The target is a DUF4936 family protein from an unclassified Roseateles, possibly just one domain of it, and the binder is a nanobody of 119 residues. All structures and binding effects described here are computed estimates that experiments would have to confirm.

Target sequence: MIEIYVYYKVAPARVEALHAVLRAWPQVRLMRRDGELGELQTWMEVHTGPDAERTAAALDGLVGPFVEGSRQVERFLPVATPAP

Starting design: QVQLQESGGGLVQAGGSLRLSCAASGTISSSYVSGWYRQAPGKQREWVAGIDDESVTYYADFVKGRFTISRDNAKNTVFLQMNSLKPEDTAVYYCNRAKYGSYSSKPPWGKGTQVTVSS

The predicted pose of the binder on its target:
Amino acid sequence: MIEIYVYYKVAPARVEALHAVLRAWPQVRLMRRDGELGELQTWMEVHTGPDAERTAAALDGLVGPFVEGSRQVERFLPVATPAP
Amino acid sequence: QVQLQESGGGLVQAGGSLRLSCAASGTISSSYVSGWYRQAPGKQREWVAGIDDESVTYYADFVKGRFTISRDNAKNTVFLQMNSLKPEDTAVYYCNRAKYGSYSSKPPWGKGTQVTVSS
């Protein structure tokens, strides 16, 4: 099943507004890059399960006003664990 | 290009209702997410509600069932029904629309429609 990883930069002043959007999608796992010291934070949305495509697309349209620059998207399929 | 026009704002007493409209014209692609946002004087613009191309609806916590987003696909219009209005709902309300899969984060804002809720 497809997994979708969406990341972007967020200015500190916009974190609360962005959080307010993302709170409506509790199934989306939110992560922040560790160790950043600059003015912008890197946030990542992890979309999994049967609704991953829908939630990634909906949030792309709704969070855009609160992020800096472009959203980056990476799409992955599971790979079976090789037999020993 | 899609052009969006907000309308339906006005002055209303606390507890009253308004219905905002967001009409789209121009080149319309097959799938969109539409959203309503608001900005009060001296505050950052904040998200209010969203509706996807399958009419699934999403709301900010402060809405608490008072507002309903909907759409009429035949008229390319998205609505925000606002009930039980409070003075803190006073703001300029903006709509936007984003094409699925575009991953562009910077749609232009229109002029919006003013909502003023008196005590």

Residues are numbered sequentially along each chain, without an antibody numbering scheme.

The starting design sits against a mostly helical face of the target, and it uses its framework as well as its CDR loops. Framework W47 lies against target V21, A24, W25, L62 and F66. Binder Y37 hydrogen-bonds to the backbone of target L62 and rests on P65 and F66, while binder W109 also covers P65. Further out, binder Q44 hydrogen-bonds to the backbone of target A13, and binder D61 forms a salt bridge with target R23.

In CDR1, V33 meets target A58 and L62. In CDR2, D52 and E54 pair with target R54, and Y58 leans on target W25. In CDR3, A98 touches target G61, Y100 touches A57, Y103 contacts D60 and V73, and S105 hydrogen-bonds to the backbone of G69. Each variant is built on the best design so far, called the working design, and compared with it.

Does N96S impair binding of this nanobody to the target?

Result: No, it is predicted to improve binding. Binder N96, at the base of CDR3, only grazes target G61 and P65, and the serine grazes just G61. No new bond explains the gain, though a smaller polar side chain may let the neighbouring surfaces settle together more easily. N96S enters the working design.

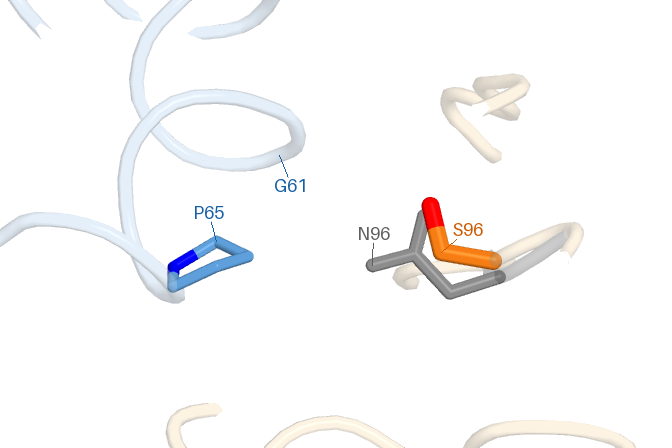
N96S beside target G61 and P65, with the old side chain in gray, the new one in orange and the target's residues in blue. Here and below, any dashes link polar atoms that lie close in one sampled model; the text goes by what most predictions agree on, which may be fewer bonds.

What happens to binding when the binder carries both D52I and Y103L?

Result: Binding probably deteriorates sharply. In the working design, D52 of CDR2 lightly touches target R54 and A58, and Y103 of CDR3 rests on target D60. The variant has no reliable modelled position on the target, so its contacts cannot be read. Removing a negative charge near an arginine could be costly, but this pair cannot show which mutation is responsible. Neither is kept.

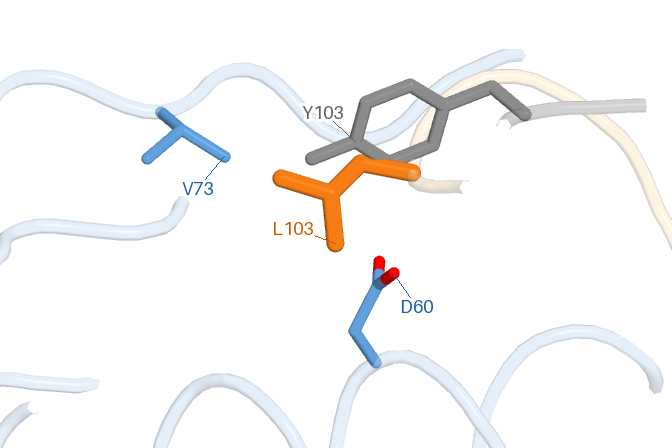
Y103L near target D60 and V73, with the variant laid onto the earlier design's pose.

In the computational model, does G50A tighten or loosen the complex?

Result: It loosens the modelled complex. Binder G50, in CDR2, makes only slight contact with target L62, whereas the added methyl group of alanine presses against that leucine. More contact is not necessarily a better fit, and the glycine may be leaving room that L62 needs. G50 stays.

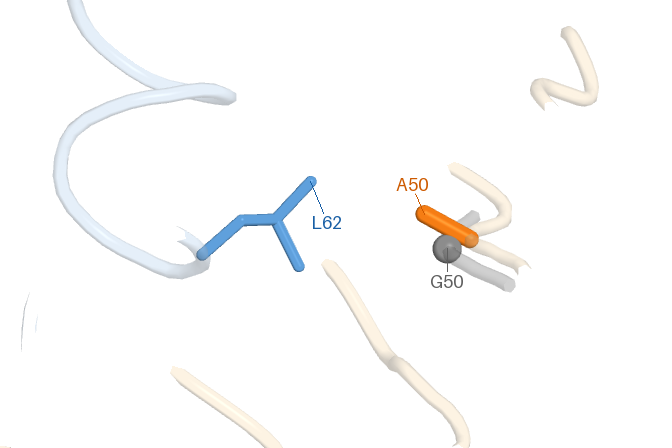
G50A next to target L62.

Does V33L weaken binding to the target?

Result: Yes, predicted binding is severely impaired. Binder V33 in CDR1 sits on target A58, G61 and L62, and leucine meets the same residues, so the contacts alone do not explain the loss. Alanine and glycine make this part of the helix rather flat, and the longer side chain may hold the binder away from it. The working design keeps valine.

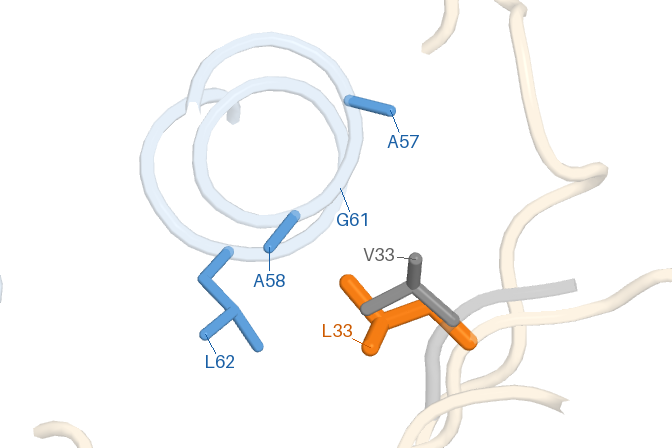
V33L against target A57, A58, G61 and L62.

How does binding respond to Y58L together with P107Y?

Result: It probably becomes much weaker. Binder Y58 lays its ring against target W25, while P107 in CDR3 has no lasting contact with the target. With both replaced, the model finds no convincing way to dock the binder. The variant trades away an aromatic contact and also swaps a rigid proline for a bulky residue, and either could matter. Both mutations are dropped.

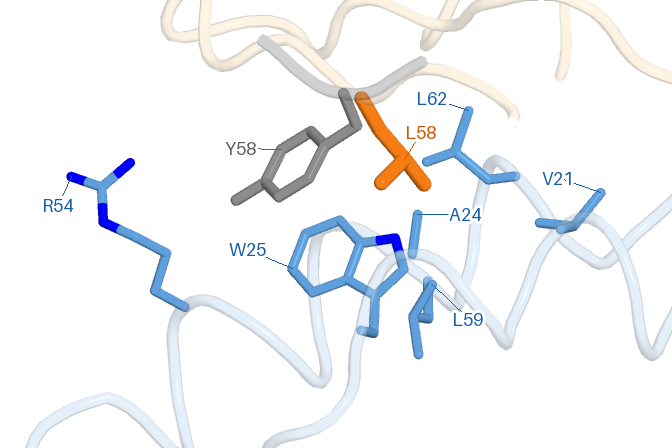
Y58L with the surrounding target residues, including A24, W25, R54 and L62.

Is the modelled complex tighter or looser with V33T?

Result: It is computed to be looser. Threonine has nearly the shape of valine, with a hydroxyl in place of one methyl group. At binder position 33 it still meets target G61 and L62 but no longer rests on A58. Together with the larger loss from leucine, this suggests that the spot prefers a side chain that is both compact and nonpolar. V33 remains.

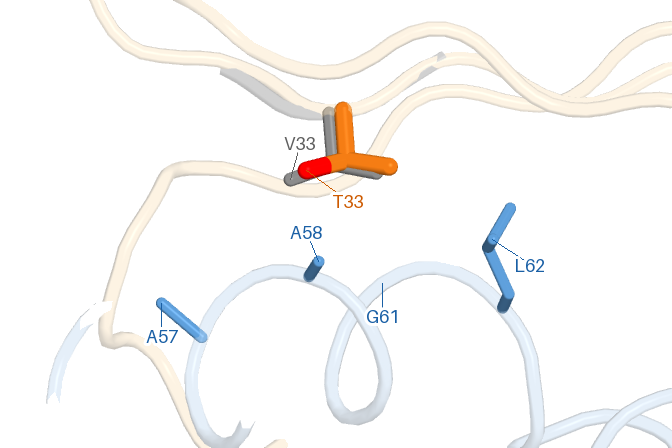
V33T against target A57, A58, G61 and L62.

Does the combination of Y58D and Y103F impair binding?

Result: Yes, the prediction is far poorer. Before the change, binder Y58 contacts target W25 and binder Y103 contacts target D60; afterwards, no dependable arrangement of the complex emerges. Y103F removes only a hydroxyl, whereas Y58D puts a short, charged group beside a tryptophan ring. The latter is the more drastic chemistry, but the two effects are not separated here. The working design is unchanged.

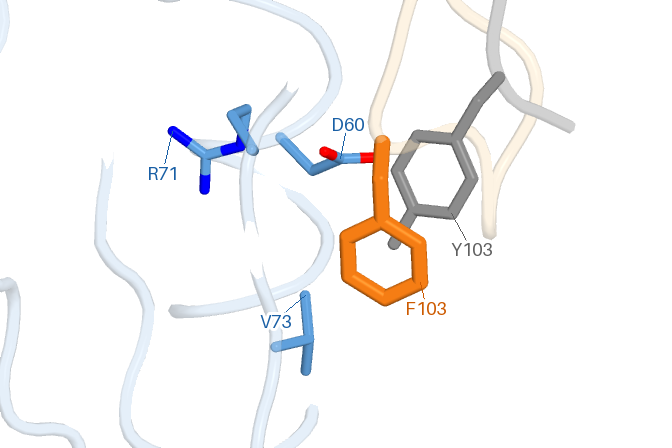
Y103F near target D60, R71 and V73, with the variant placed on the earlier design's pose.

What happens to binding with D52E and Y100L?

Result: Binding probably falls a long way. Where binder D52 only brushes target R54 and A58, the longer glutamate lies against both and forms a salt bridge with R54. In CDR3, L100 touches target A57 just as the tyrosine does. These contacts do not account for the decline, and they show that an added salt bridge is no guarantee of a better design. Neither mutation is carried forward.

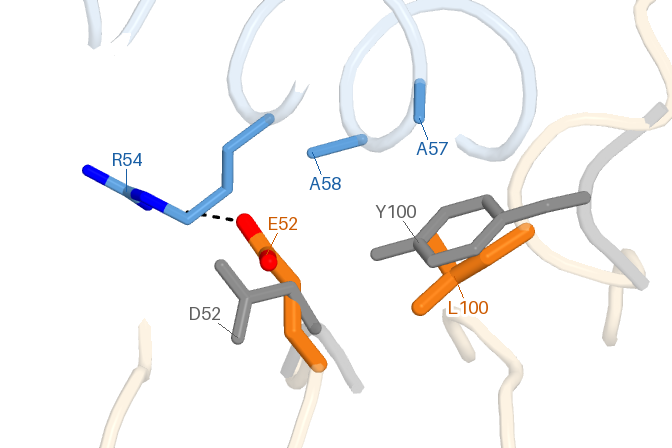
D52E and Y100L beside target R54, A57 and A58.

Does P107G tighten or loosen the computed complex?

Result: The computed complex loosens. Neither proline nor glycine at this CDR3 position keeps a steady contact with the target. Elsewhere, however, binder E54 loses its salt bridge to target R54, and binder Y58 gains a hydrogen bond to that arginine. Proline restricts a backbone and glycine frees it, so a more flexible loop may shift how the whole binder sits. P107 is retained.

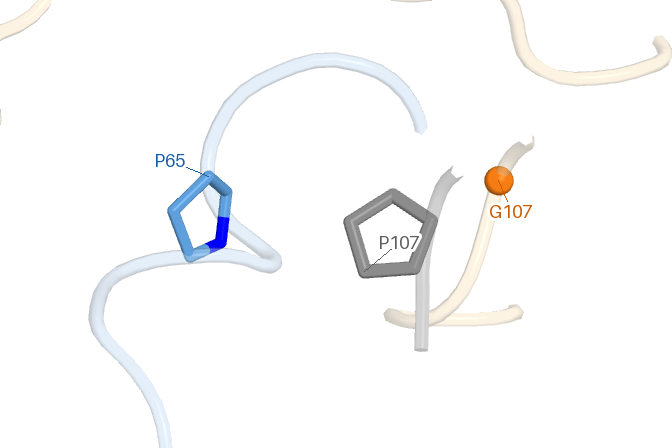
P107G, shown with target P65.

Is binding impaired when the binder carries Y58K and A98S?

Result: No, binding is expected to improve. Binder K58 keeps the contact with target W25, extends it to A24 and hydrogen-bonds to the A24 backbone. Lysine suits such a site because its hydrocarbon stem can lie along a ring while its amino group reaches a carbonyl oxygen.

In CDR3, S98 stays against target G61 and adds a hydrogen bond to its backbone, which glycine leaves exposed. Binder E54 also settles against target R54. Both mutations make plausible additions, so the credit belongs to the pair, and both join N96S in the working design.

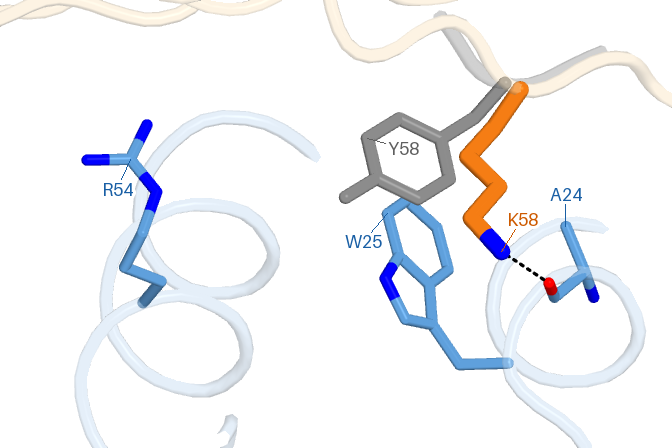
Y58K beside target A24, W25 and R54.

What does E54H do to binding?

Result: Binding probably stays about level. Binder E54 in CDR2 lies against target R54 and forms a salt bridge with it; histidine lies there too and makes a hydrogen bond instead. This particular charge seems dispensable, perhaps because binder D52 and D53 also offer acidic partners to the arginine. With no clear gain, the working design keeps E54.

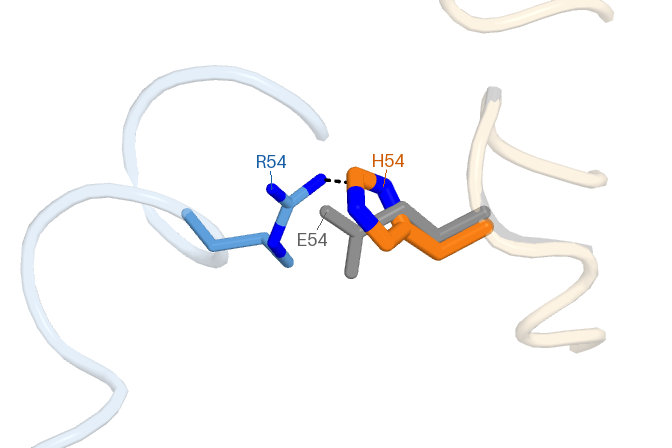
E54H next to target R54.

In the model, does Y103L alone tighten or loosen the complex?

Result: Neither; the modelled complex holds about as well as before. Binder Y103 rests on target D60, and leucine has no consistent target contact, so this part of CDR3 appears to contribute little. That points to D52I as the likelier cause of the earlier loss with D52I and Y103L, although the working design has changed since then. Y103 stays.

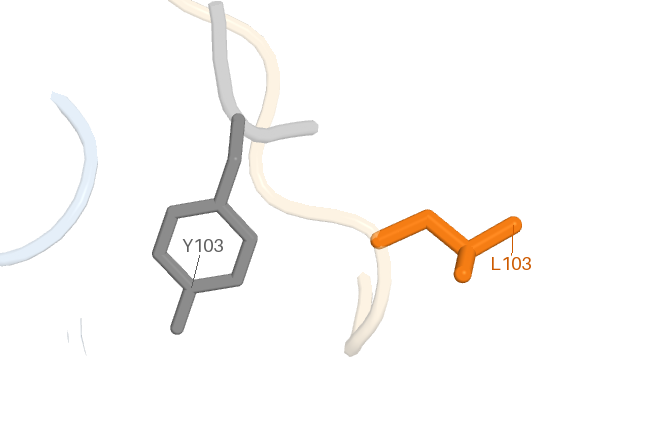
Y103L, with the old binder laid onto the new pose and no target residue close enough to be drawn.

Does D52E on its own impair binding?

Result: Yes, predicted binding is impaired. In the current working design, binder D52 already forms a salt bridge with target R54. Glutamate keeps it and adds contact with target A58. Binder Y100 gains a hydrogen bond to the backbone of target R54, and binder Y103 gains a backbone hydrogen bond to target D60 and a contact with V73.

In exchange, binder V33 and S98 both lose touch with target G61, and the S98 hydrogen bond disappears. The extra methylene seems to nudge the binder off a close fit that is worth more than the new contacts. D52 is kept.

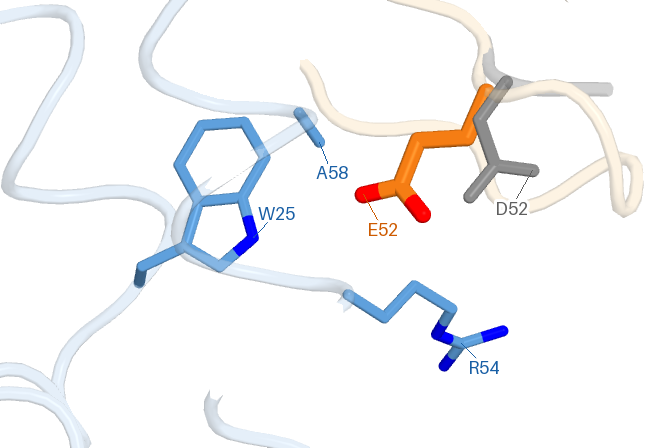
D52E with target W25, R54 and A58.

What happens to binding when S34G is combined with K58F?

Result: Binding probably deteriorates greatly. Binder position 34 in CDR1 only skims target L62, whether it is serine or glycine. F58 still meets target W25 but gives up lysine's contact and hydrogen bond with A24, while binder Y103 picks up target V73. The lost bond is one possible cause, and a glycine that loosens the backbone next to binder V33 is another. The pair is set aside.

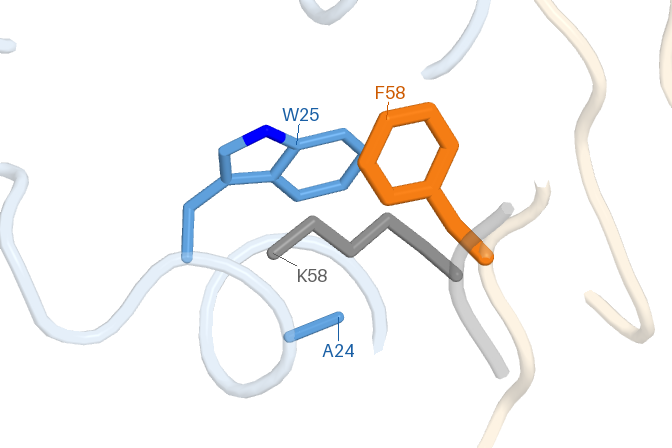
K58F beside target A24 and W25.

Do G35F and D53T together tighten or loosen the modelled complex?

Result: They are predicted to loosen it greatly. In the working design, G35 of CDR1 just reaches target L62, and D53 of CDR2 forms a salt bridge with target R54. The variant cannot be placed on the target with confidence. A phenyl ring may not fit where glycine faces the helix, and threonine cannot supply the lost charge, but their shares of the effect are unknown. Neither is adopted.

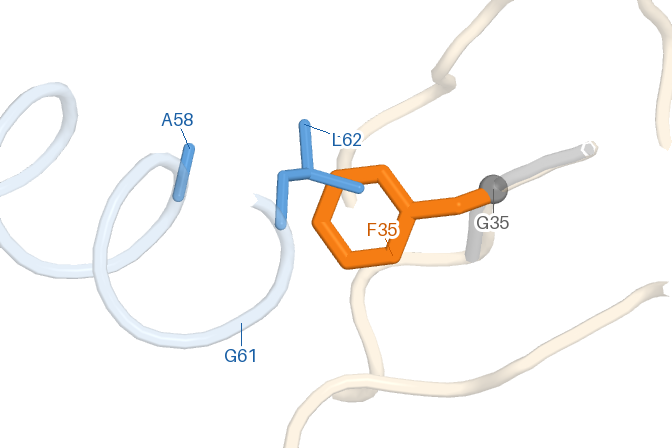
G35F near target A58, G61 and L62, with the variant laid onto the earlier design's pose.

Does G35Q with Y103M impair binding?

Result: Yes, the expected loss is large. Binder G35 starts out barely in reach of target L62, with binder Y103 on target D60, and the variant again yields no trustworthy docked structure. Since position 103 tolerates leucine, suspicion falls on the glutamine. Both variants that enlarge G35 fare badly, which suggests a lack of room, although neither changes it alone. The working design stands.

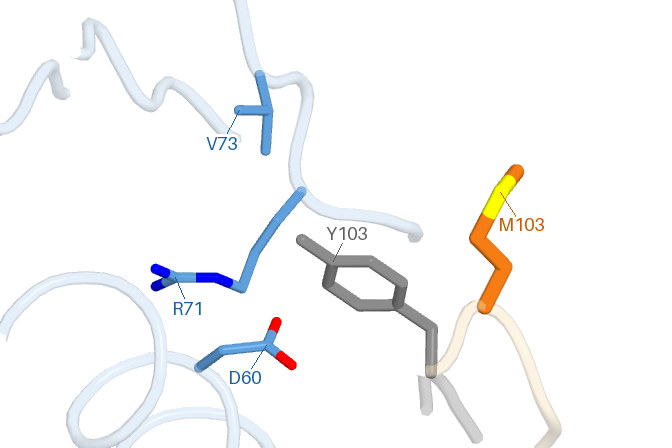
Y103M near target D60, R71 and V73, with the variant superposed on the earlier design's pose.

What happens to binding with K58F alone?

Result: Binding probably deteriorates. Binder F58 lies against target W25 and A58, but its ring cannot replace the hydrogen bond from lysine to the A24 backbone. Binder Y103 gains a backbone-to-backbone hydrogen bond with target R71 and a contact with V73, apparently without making up the difference. The decline is smaller than with S34G alongside, suggesting that S34G adds a cost of its own. K58 stays.

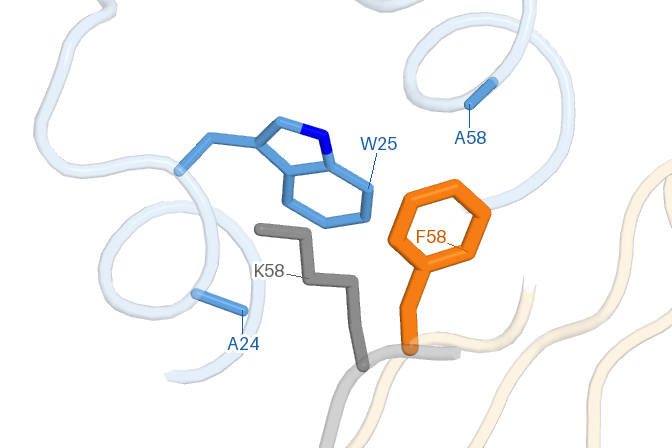
K58F against target A24, W25 and A58.

The best design overall carries N96S, Y58K and A98S. It is predicted to bind better than the starting design, and its interface is modelled with confidence.

Final design: QVQLQESGGGLVQAGGSLRLSCAASGTISSSYVSGWYRQAPGKQREWVAGIDDESVTKYADFVKGRFTISRDNAKNTVFLQMNSLKPEDTAVYYCSRSKYGSYSSKPPWGKGTQVTVSS

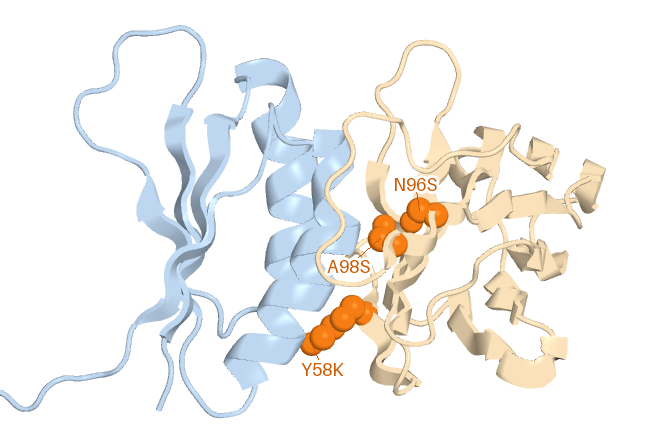
The whole final complex, with the target in pale blue, the binder in pale orange and the side chains that differ from the start as orange spheres.

For this target, the predictions favor a broad aromatic surface over V21, A24, W25, L62, P65 and F66. Binder W47, Y37 and W109 supply it, with Q44 and D61 making polar links to target A13 and R23. These framework contacts appear in both the starting and final models, though no variant tests them.

Against the helix bearing target A58, G61 and L62, the predictions favor small residues: compact, nonpolar valine at binder position 33, glycine at 50 and probably at 35, and serine at 96. Serine at 98 and lysine at 58, favored as a pair, reach the target backbone at G61 and A24, and lysine does better than phenylalanine beside W25. Target R54 is met by an acidic CDR2, where the short aspartate is preferred to glutamate at 52 and position 54 can also be histidine. Position 103 accepts leucine, while proline is preferred to glycine at 107.

The changes to avoid, by these predictions, are extra bulk facing the target's G61 and L62, a polar group at binder position 33, added backbone flexibility at 107 and probably at 34, and new peripheral contacts that come at the cost of the close fit on the helix.